Target, a RimI-like ribosomal protein S18 acetylase from Deinococcus: MLSIDQVSTLQQRETVIDLFREFLIWNKDELLRNYGIEWDYQETLEHDRATLDQFMPPSGRLLLATVDGVPVGTLSMRVHTDGAAELKRMYVRPSQRNAGIGVALVTRIIEEARHNGHRLLRLDSAGYMPAAHRLYRRLGFQDTEPYPESEIAEEEELLKYWVFMALPLD

Starting minibinder, 71 residues: VKNLERQLRKVPRYGSFDKFLEALEAYNKETLPPEEAARIVAGIAELREIVARYGPALTEEEFKREVRRIL

In silico complex, binder last:
Amino acid sequence: MLSIDQVSTLQQRETVIDLFREFLIWNKDELLRNYGIEWDYQETLEHDRATLDQFMPPSGRLLLATVDGVPVGTLSMRVHTDGAAELKRMYVRPSQRNAGIGVALVTRIIEEARHNGHRLLRLDSAGYMPAAHRLYRRLGFQDTEPYPESEIAEEEELLKYWVFMALPLD
Amino acid sequence: VKNLERQLRKVPRYGSFDKFLEALEAYNKETLPPEEAARIVAGIAELREIVARYGPALTEEEFKREVRRIL
Repeated sequence: MLSIDQVSTLQQRETVIDLFREFLIWNKDELLRNYGIEWDYQETLEHDRATLDQFMPPSGRLLLATVDGVPVGTLSMRVHTDGAAELKRMYVRPSQRNAGIGVALVTRIIEEARHNGHRLLRLDSAGYMPAAHRLYRRLGFQDTEPYPESEIAEEEELLKYWVFMALPLD
Repeated sequence: VKNLERQLRKVPRYGSFDKFLEALEAYNKETLPPEEAARIVAGIAELREIVARYGPALTEEEFKREVRRIL
């Protein structure tokens, strides 16, 4: 049984940090394989750990997906100073891909963003994530220019390989 | 401290000097030999005292200057 919950306990926080580590290590490997870029995932992991509160209520969300109590994926939302929301750290463990968990996570973030009254939901995504891009497009996200609040916006070496998208939220 | 200038450029992304120091400490403990990490940890403790003493009056430029001096 799939459950999607807002992280609230210390144990859940550590679980999500483990999922972030898996996601970032995978990105490190994909950046090297696809673009020949050596990227220090540990720096980003420690930034995420130190700033995890950006994904906490009332404004943020840090979602944990479990199947029969076993962690399988995560998705986060933060809010920028201009009031737009941004989804980040979309990850589903390999054994659970193509089971609709990604769609469920993104759908839940869209609902949370609307509930909070946000008018726009943005994302950035690496070029090596075509399945995620198809998922976002099916849910109504459209390609945009880079936005300055993106983690990638000032990373010139990465920027040319990145896709930026947004979903208007009425 | 590995790539200190690159890390200093990212200080604003942490939202506070304390969060930056927390992340910097964890990073160096994970990536450096124990003897080198211990020196960095000691320097970060001194930086935490500076942040506590000056609080909101400490500017980003002043903070970065202290980081360079101590580490």

The site is a largely acidic patch on the target, running from Asp40 through a helical stretch to Asp53, with loop residues Glu151, Glu154 and Glu155 alongside. The binder meets it with helices 1 and 2. All structures and binding effects here are computed, not measured. Each design is compared with its parent, the best design so far.

## Design 1

Adding E22K and Y27F should make predicted binding much weaker. In the parent's helix 2, Glu22 rests against target Ala50, while Tyr27 hydrogen-bonds to target Asp40 and packs against Asp40, Gln42 and Glu43. The variant has no reliable pose. Phenylalanine lacks the hydroxyl for that bond, though the charge reversal at 22 may also contribute.

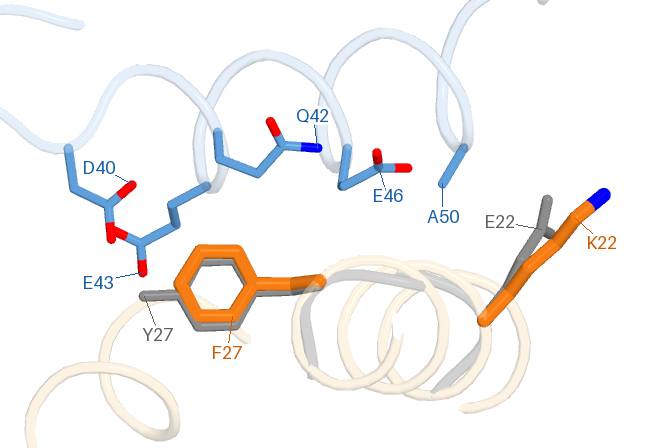
Y27F and E22K overlaid on the parent's pose near target Asp40, Gln42, Glu43 and Ala50, with old side chains gray, new ones orange and target residues blue. The close-ups each come from a single predicted structure, whose polar contacts are dashed; the text counts only contacts that most of the models share.

## Design 2

Next come Q7D and K10I, giving a much looser predicted binder. On helix 1, Gln7 only grazes target Glu43, but Lys10 forms salt bridges with Glu43 and Glu155. Removing a positive charge and adding a negative one beside these acids may explain why the variant cannot be placed with confidence.

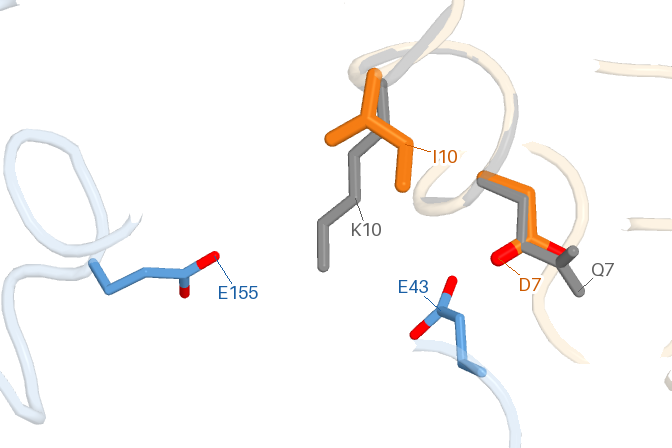
K10I and Q7D overlaid on the parent's pose near target Glu43 and Glu155.

## Design 3

For R13M with K19E, the prediction is far weaker binding. The parent's Arg13 makes a backbone hydrogen bond to target His47, and its Lys19 pairs with target Asp53. The new pose is uncertain, but glutamate at 19 would plausibly turn attraction into repulsion, while methionine removes another positive charge.

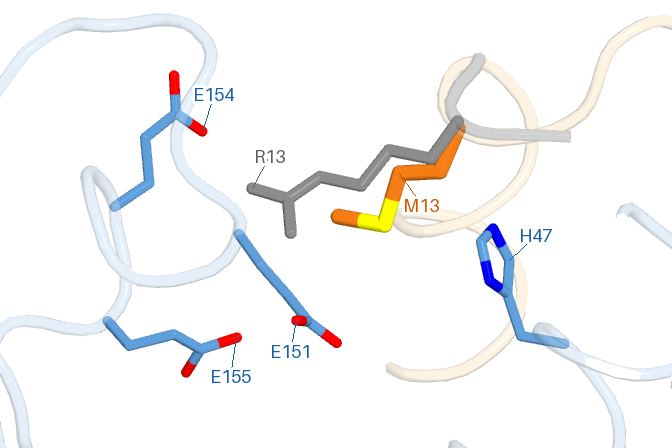
R13M overlaid on the parent's pose near target His47, Glu151, Glu154 and Glu155.

## Design 4

Introducing K19S and K29L is expected to weaken binding greatly. No dependable pose emerges. Binder Lys29 has no lasting target contact, so suspicion falls on position 19, where short, neutral serine cannot replace the salt bridge to target Asp53. Neither mutation is tested alone, however.

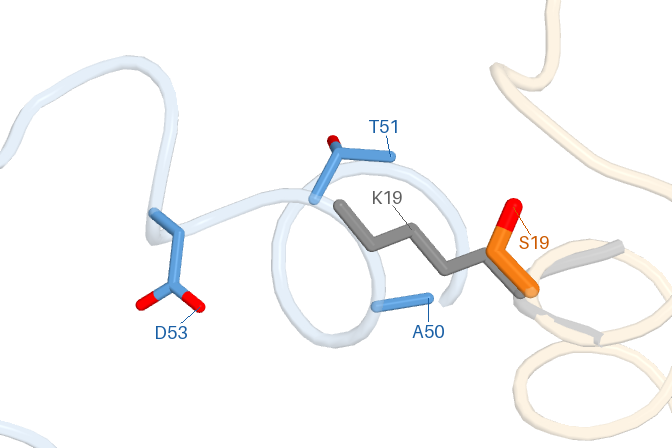
K19S beside target Ala50, Thr51 and Asp53.

## Design 5

The pair R6E and Y27W yields a far looser predicted binder. Its placement is unresolved. Glutamate would put like charges together where binder Arg6 bridges to target Glu43, and bulky tryptophan may not reproduce Tyr27's fit against target Asp40.

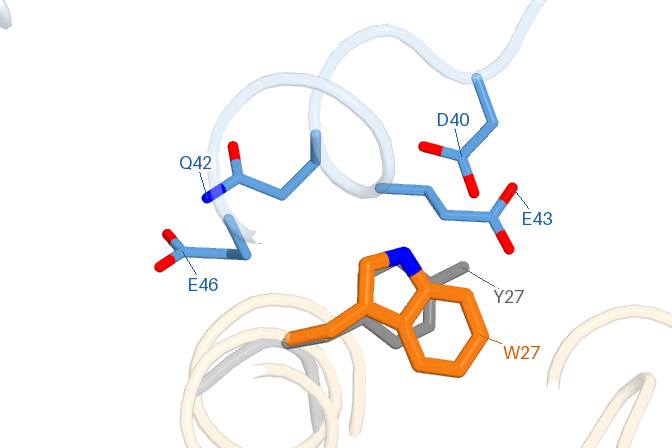
Y27W overlaid on the parent's pose near target Asp40, Gln42, Glu43 and Glu46.

## Design 6

With Y14F and E30R, computed binding falls well below the parent's. Binder Tyr14 lies against target His47, and binder Glu30 against target Gln42. Phenylalanine keeps the ring but drops the hydroxyl, and arginine reverses a charge. Without a trustworthy pose, the contacts do not explain the loss.

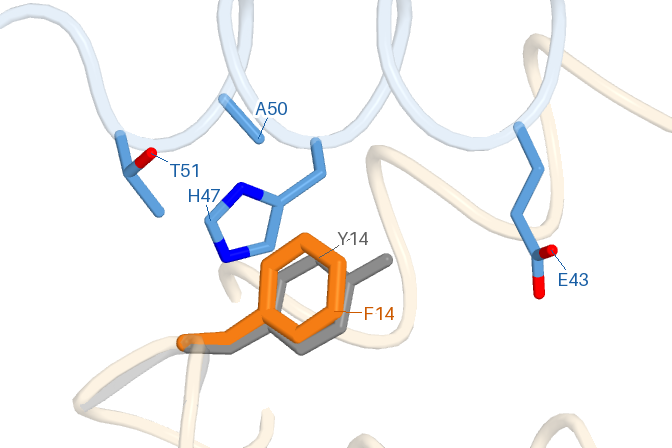
Y14F overlaid on the parent's pose near target Glu43, His47, Ala50 and Thr51.

## Design 7

Adding R6Q and R13E should make modelled binding much weaker. Glutamine cannot keep Arg6's salt bridge to target Glu43, and glutamate replaces Arg13 near the target's acidic loop. The model finds no convincing arrangement, perhaps because helix 1 loses so much positive charge.

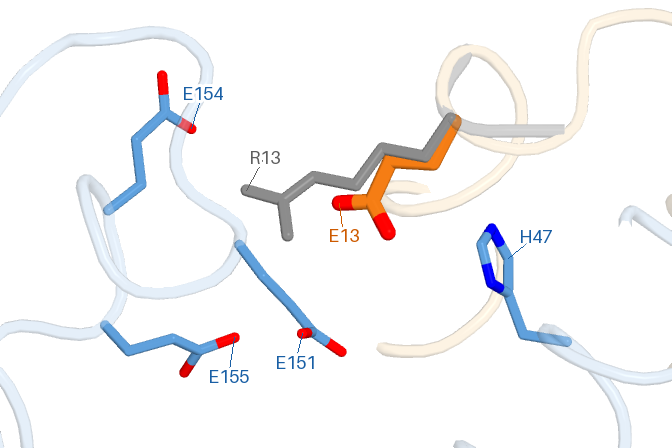
R13E overlaid on the parent's pose near target His47, Glu151, Glu154 and Glu155.

## Design 8

Here the mutations are K10R and K19H, and predicted binding is far looser. The pose is again in doubt. Arginine keeps the charge that Lys10 offers target Glu43 and Glu155, but changes its shape. Histidine is shorter than Lys19 and mostly neutral, so is probably a poor partner for target Asp53.

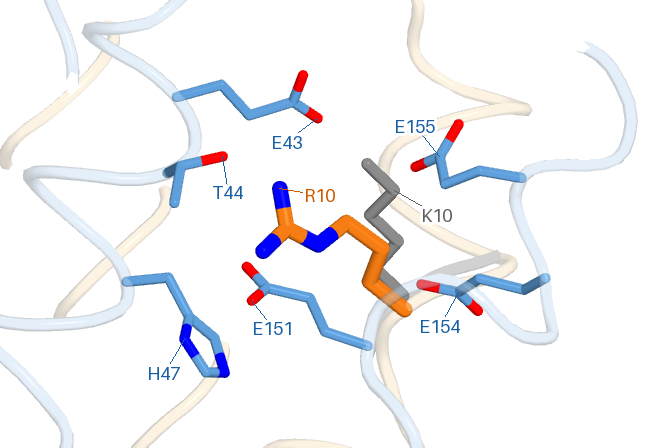
K10R among target Glu43, His47, Glu151, Glu154 and Glu155.

## Design 9

For I44V with Y54R, the prediction is tighter binding. Both sit in helix 3 and make no steady target contact before or after. Elsewhere, binder Thr31 now packs against target Gln42. A subtle shift in the helices or the added positive charge might help, but the cause is unclear. This design becomes the parent.

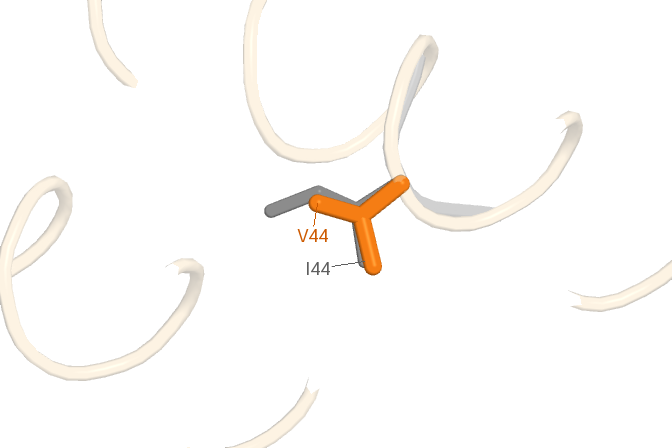
I44V, with no target residue close enough to draw.

## Design 10

Introducing R13M and Y14W is expected to weaken binding sharply. In this parent, Arg13 keeps its His47 bond, hydrogen-bonds to the backbone of target Glu151 and forms a salt bridge with Glu155. Methionine's side chain can make neither loop contact, and tryptophan may crowd target His47, though no firm pose is available to check.

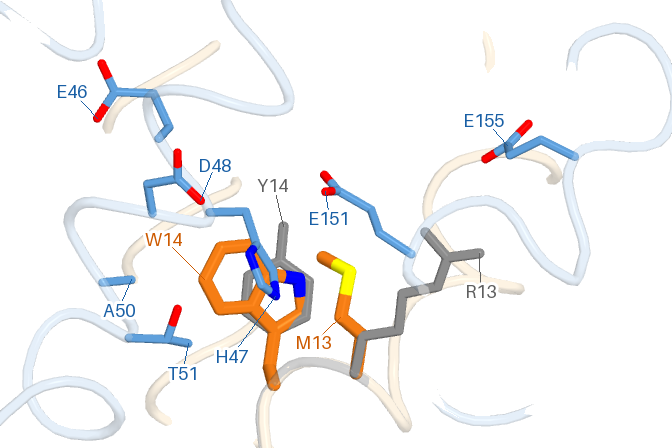
R13M and Y14W overlaid on the parent's pose near target His47, Glu151 and Glu155.

## Design 11

The combination of Q7H and Y14L gives a much looser predicted binder. Its position on the target is uncertain. Gln7 has only a marginal contact with target Glu43 to lose, whereas leucine removes the flat ring that Tyr14 lays against target His47, arguably the greater cost.

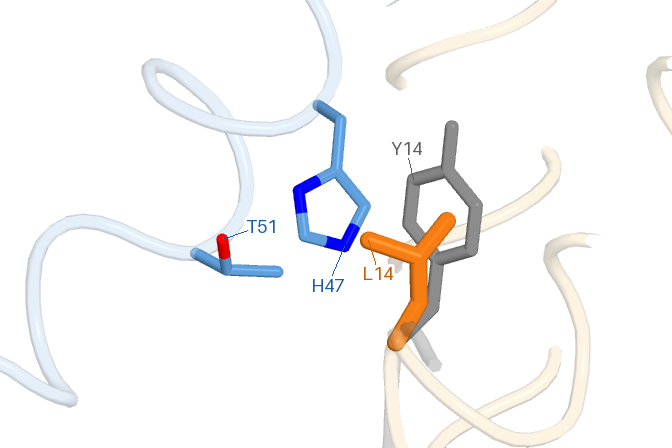
Y14L overlaid on the parent's pose near target His47 and Thr51.

## Design 12

With Q7R and E62D, computed binding is tighter than the parent's. Arg7 packs against target Glu43, which glutamine merely brushed, and its long, positive side chain plausibly suits that acid. Position 62, in helix 4, has no steady target contact either way, though its contribution cannot be separated. Both mutations carry forward.

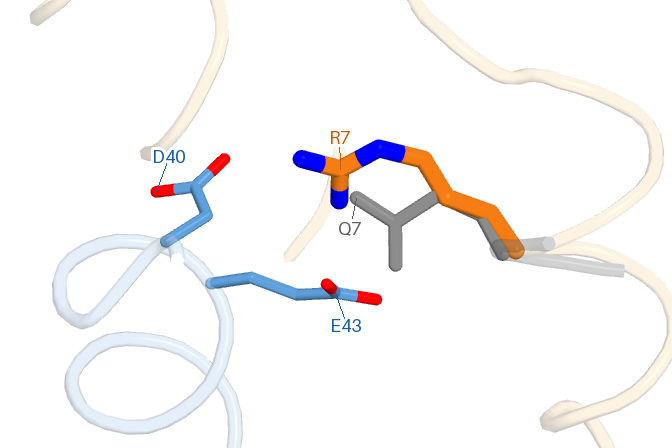
Q7R beside target Asp40 and Glu43.

## Design 13

Adding R7N and R13Q should make predicted binding much weaker. The parent's Arg7 lies against target Glu43, and its Arg13 now bridges to both Glu154 and Glu155. Shorter, neutral amides cannot form salt bridges, which may be why no clear pose remains.

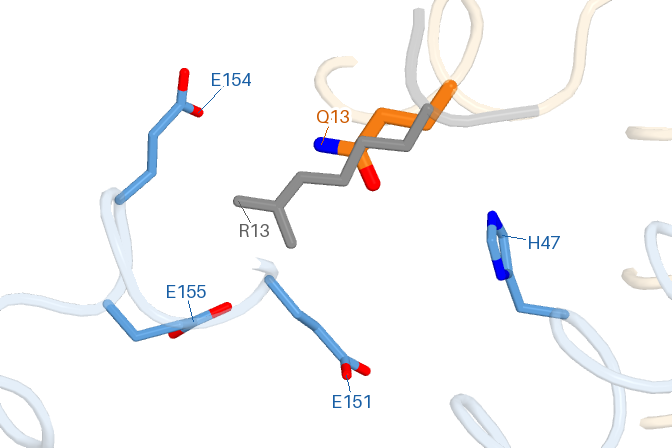
R13Q near target His47, Glu151, Glu154 and Glu155.

## Design 14

Next are R13K and A23N, which produce a far looser predicted binder. No reliable pose results. Lysine keeps the charge but lacks arginine's broad hydrogen-bonding tip for the target's loop glutamates. In helix 2, asparagine may be too large where Ala23 nestles against target Glu46.

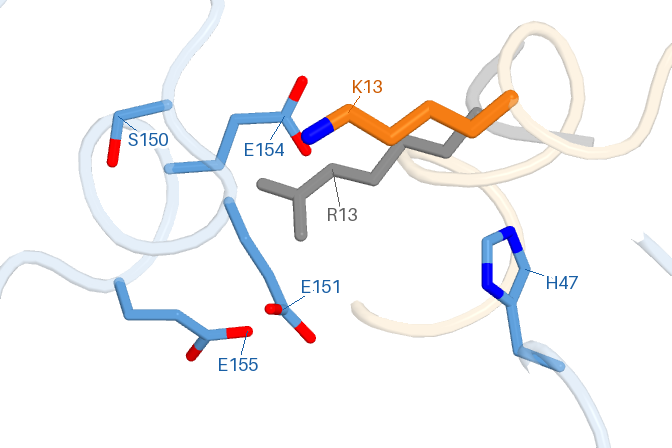
R13K near target His47, Ser150, Glu151, Glu154 and Glu155.

## Design 15

For L32S with R39K, the prediction is tighter binding. Neither binder position, 32 in a loop or 39 in helix 3, steadily touches the target before or after, so contacts do not explain the gain. This design becomes the parent.

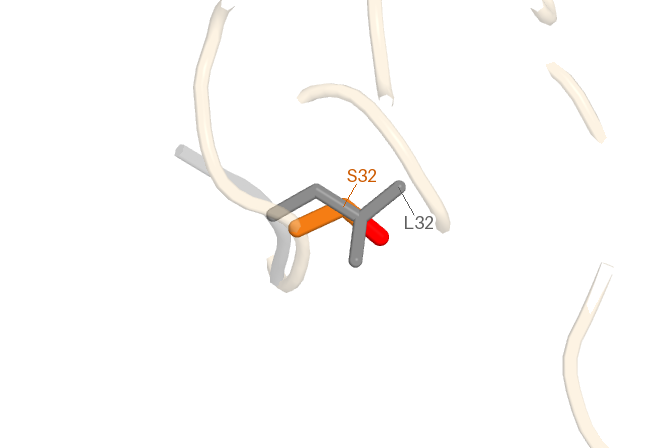
L32S, with no target residue near enough to show.

## Design 16

Introducing Y14T and Y27H is expected to weaken binding greatly. Threonine offers no ring to target His47, and histidine may be too short to replace Tyr27's hydrogen bond to target Asp40. Both are inferences, since the variant's placement is unsettled.

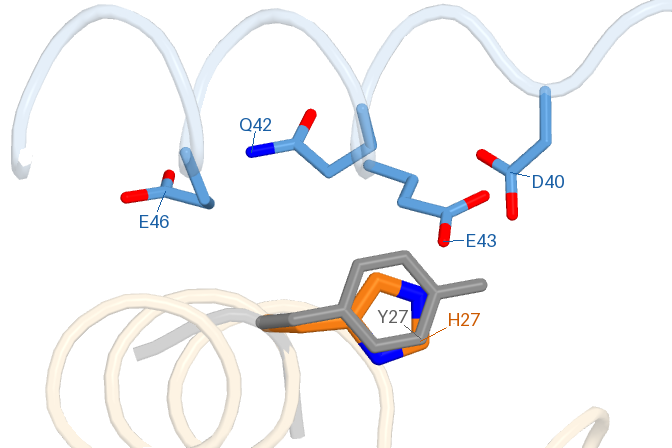
Y27H overlaid on the parent's pose near target Asp40, Gln42, Glu43 and Glu46.

## Design 17

The pair R13K and Y14F gives a much looser predicted binder. Phe14 still packs against target His47. Lys13, however, loses arginine's backbone hydrogen bond to His47 and salt bridge to Glu155, and only skims target His47, Thr51, Ser150 and Glu154. This suggests that charge alone is insufficient at 13, although Tyr14's missing hydroxyl may also matter.

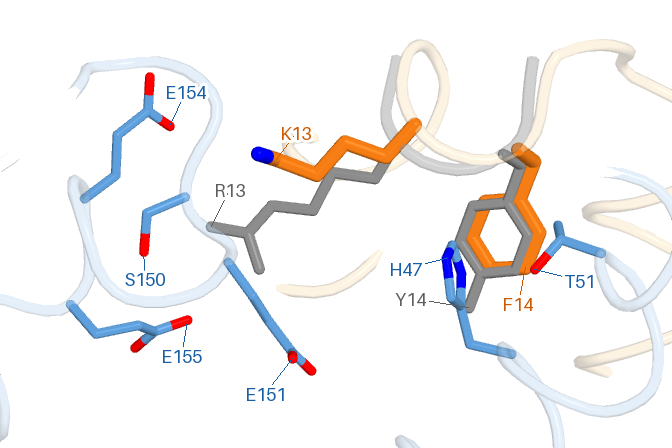
R13K and Y14F near target His47, Thr51, Ser150, Glu154 and Glu155.

## The best design

Design 15 is the best overall, carrying Q7R, L32S, R39K, I44V, Y54R and E62D. It is predicted to bind far more tightly than the start, with a confidently modelled interface in which Arg7 also forms a salt bridge with target Glu43.

Final sequence: VKNLERRLRKVPRYGSFDKFLEALEAYNKETSPPEEAAKIVAGVAELREIVARRGPALTEEDFKREVRRIL

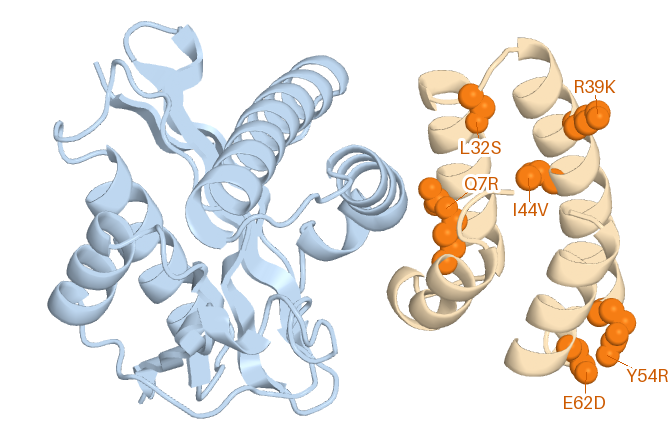
The whole final complex, with the target pale blue, the binder pale orange and side chains that differ from the start as orange spheres.

## What this target wants

The predictions favor long, positive binder side chains facing the target's acids: Arg6, Arg7 and Lys10 around Glu43, Lys10 and Arg13 toward Glu155, and Lys19 at Asp53. They also favor two binder tyrosines, Tyr14 against target His47 and Tyr27 hydrogen-bonded to target Asp40. Small Ala23 and Ala26 sit against target Glu46, while binder Glu22 covers target Ala50, and Glu30 and Thr31 meet target Gln42.

The predictions disfavor neutralizing or reversing those positive charges, or replacing either tyrosine. Even pairs containing conservative swaps at 10, 13, 14 or 27 fare badly, although paired mutations leave each residue's share uncertain. The computed gains come from designs that preserve this core and change its edge or positions away from the target.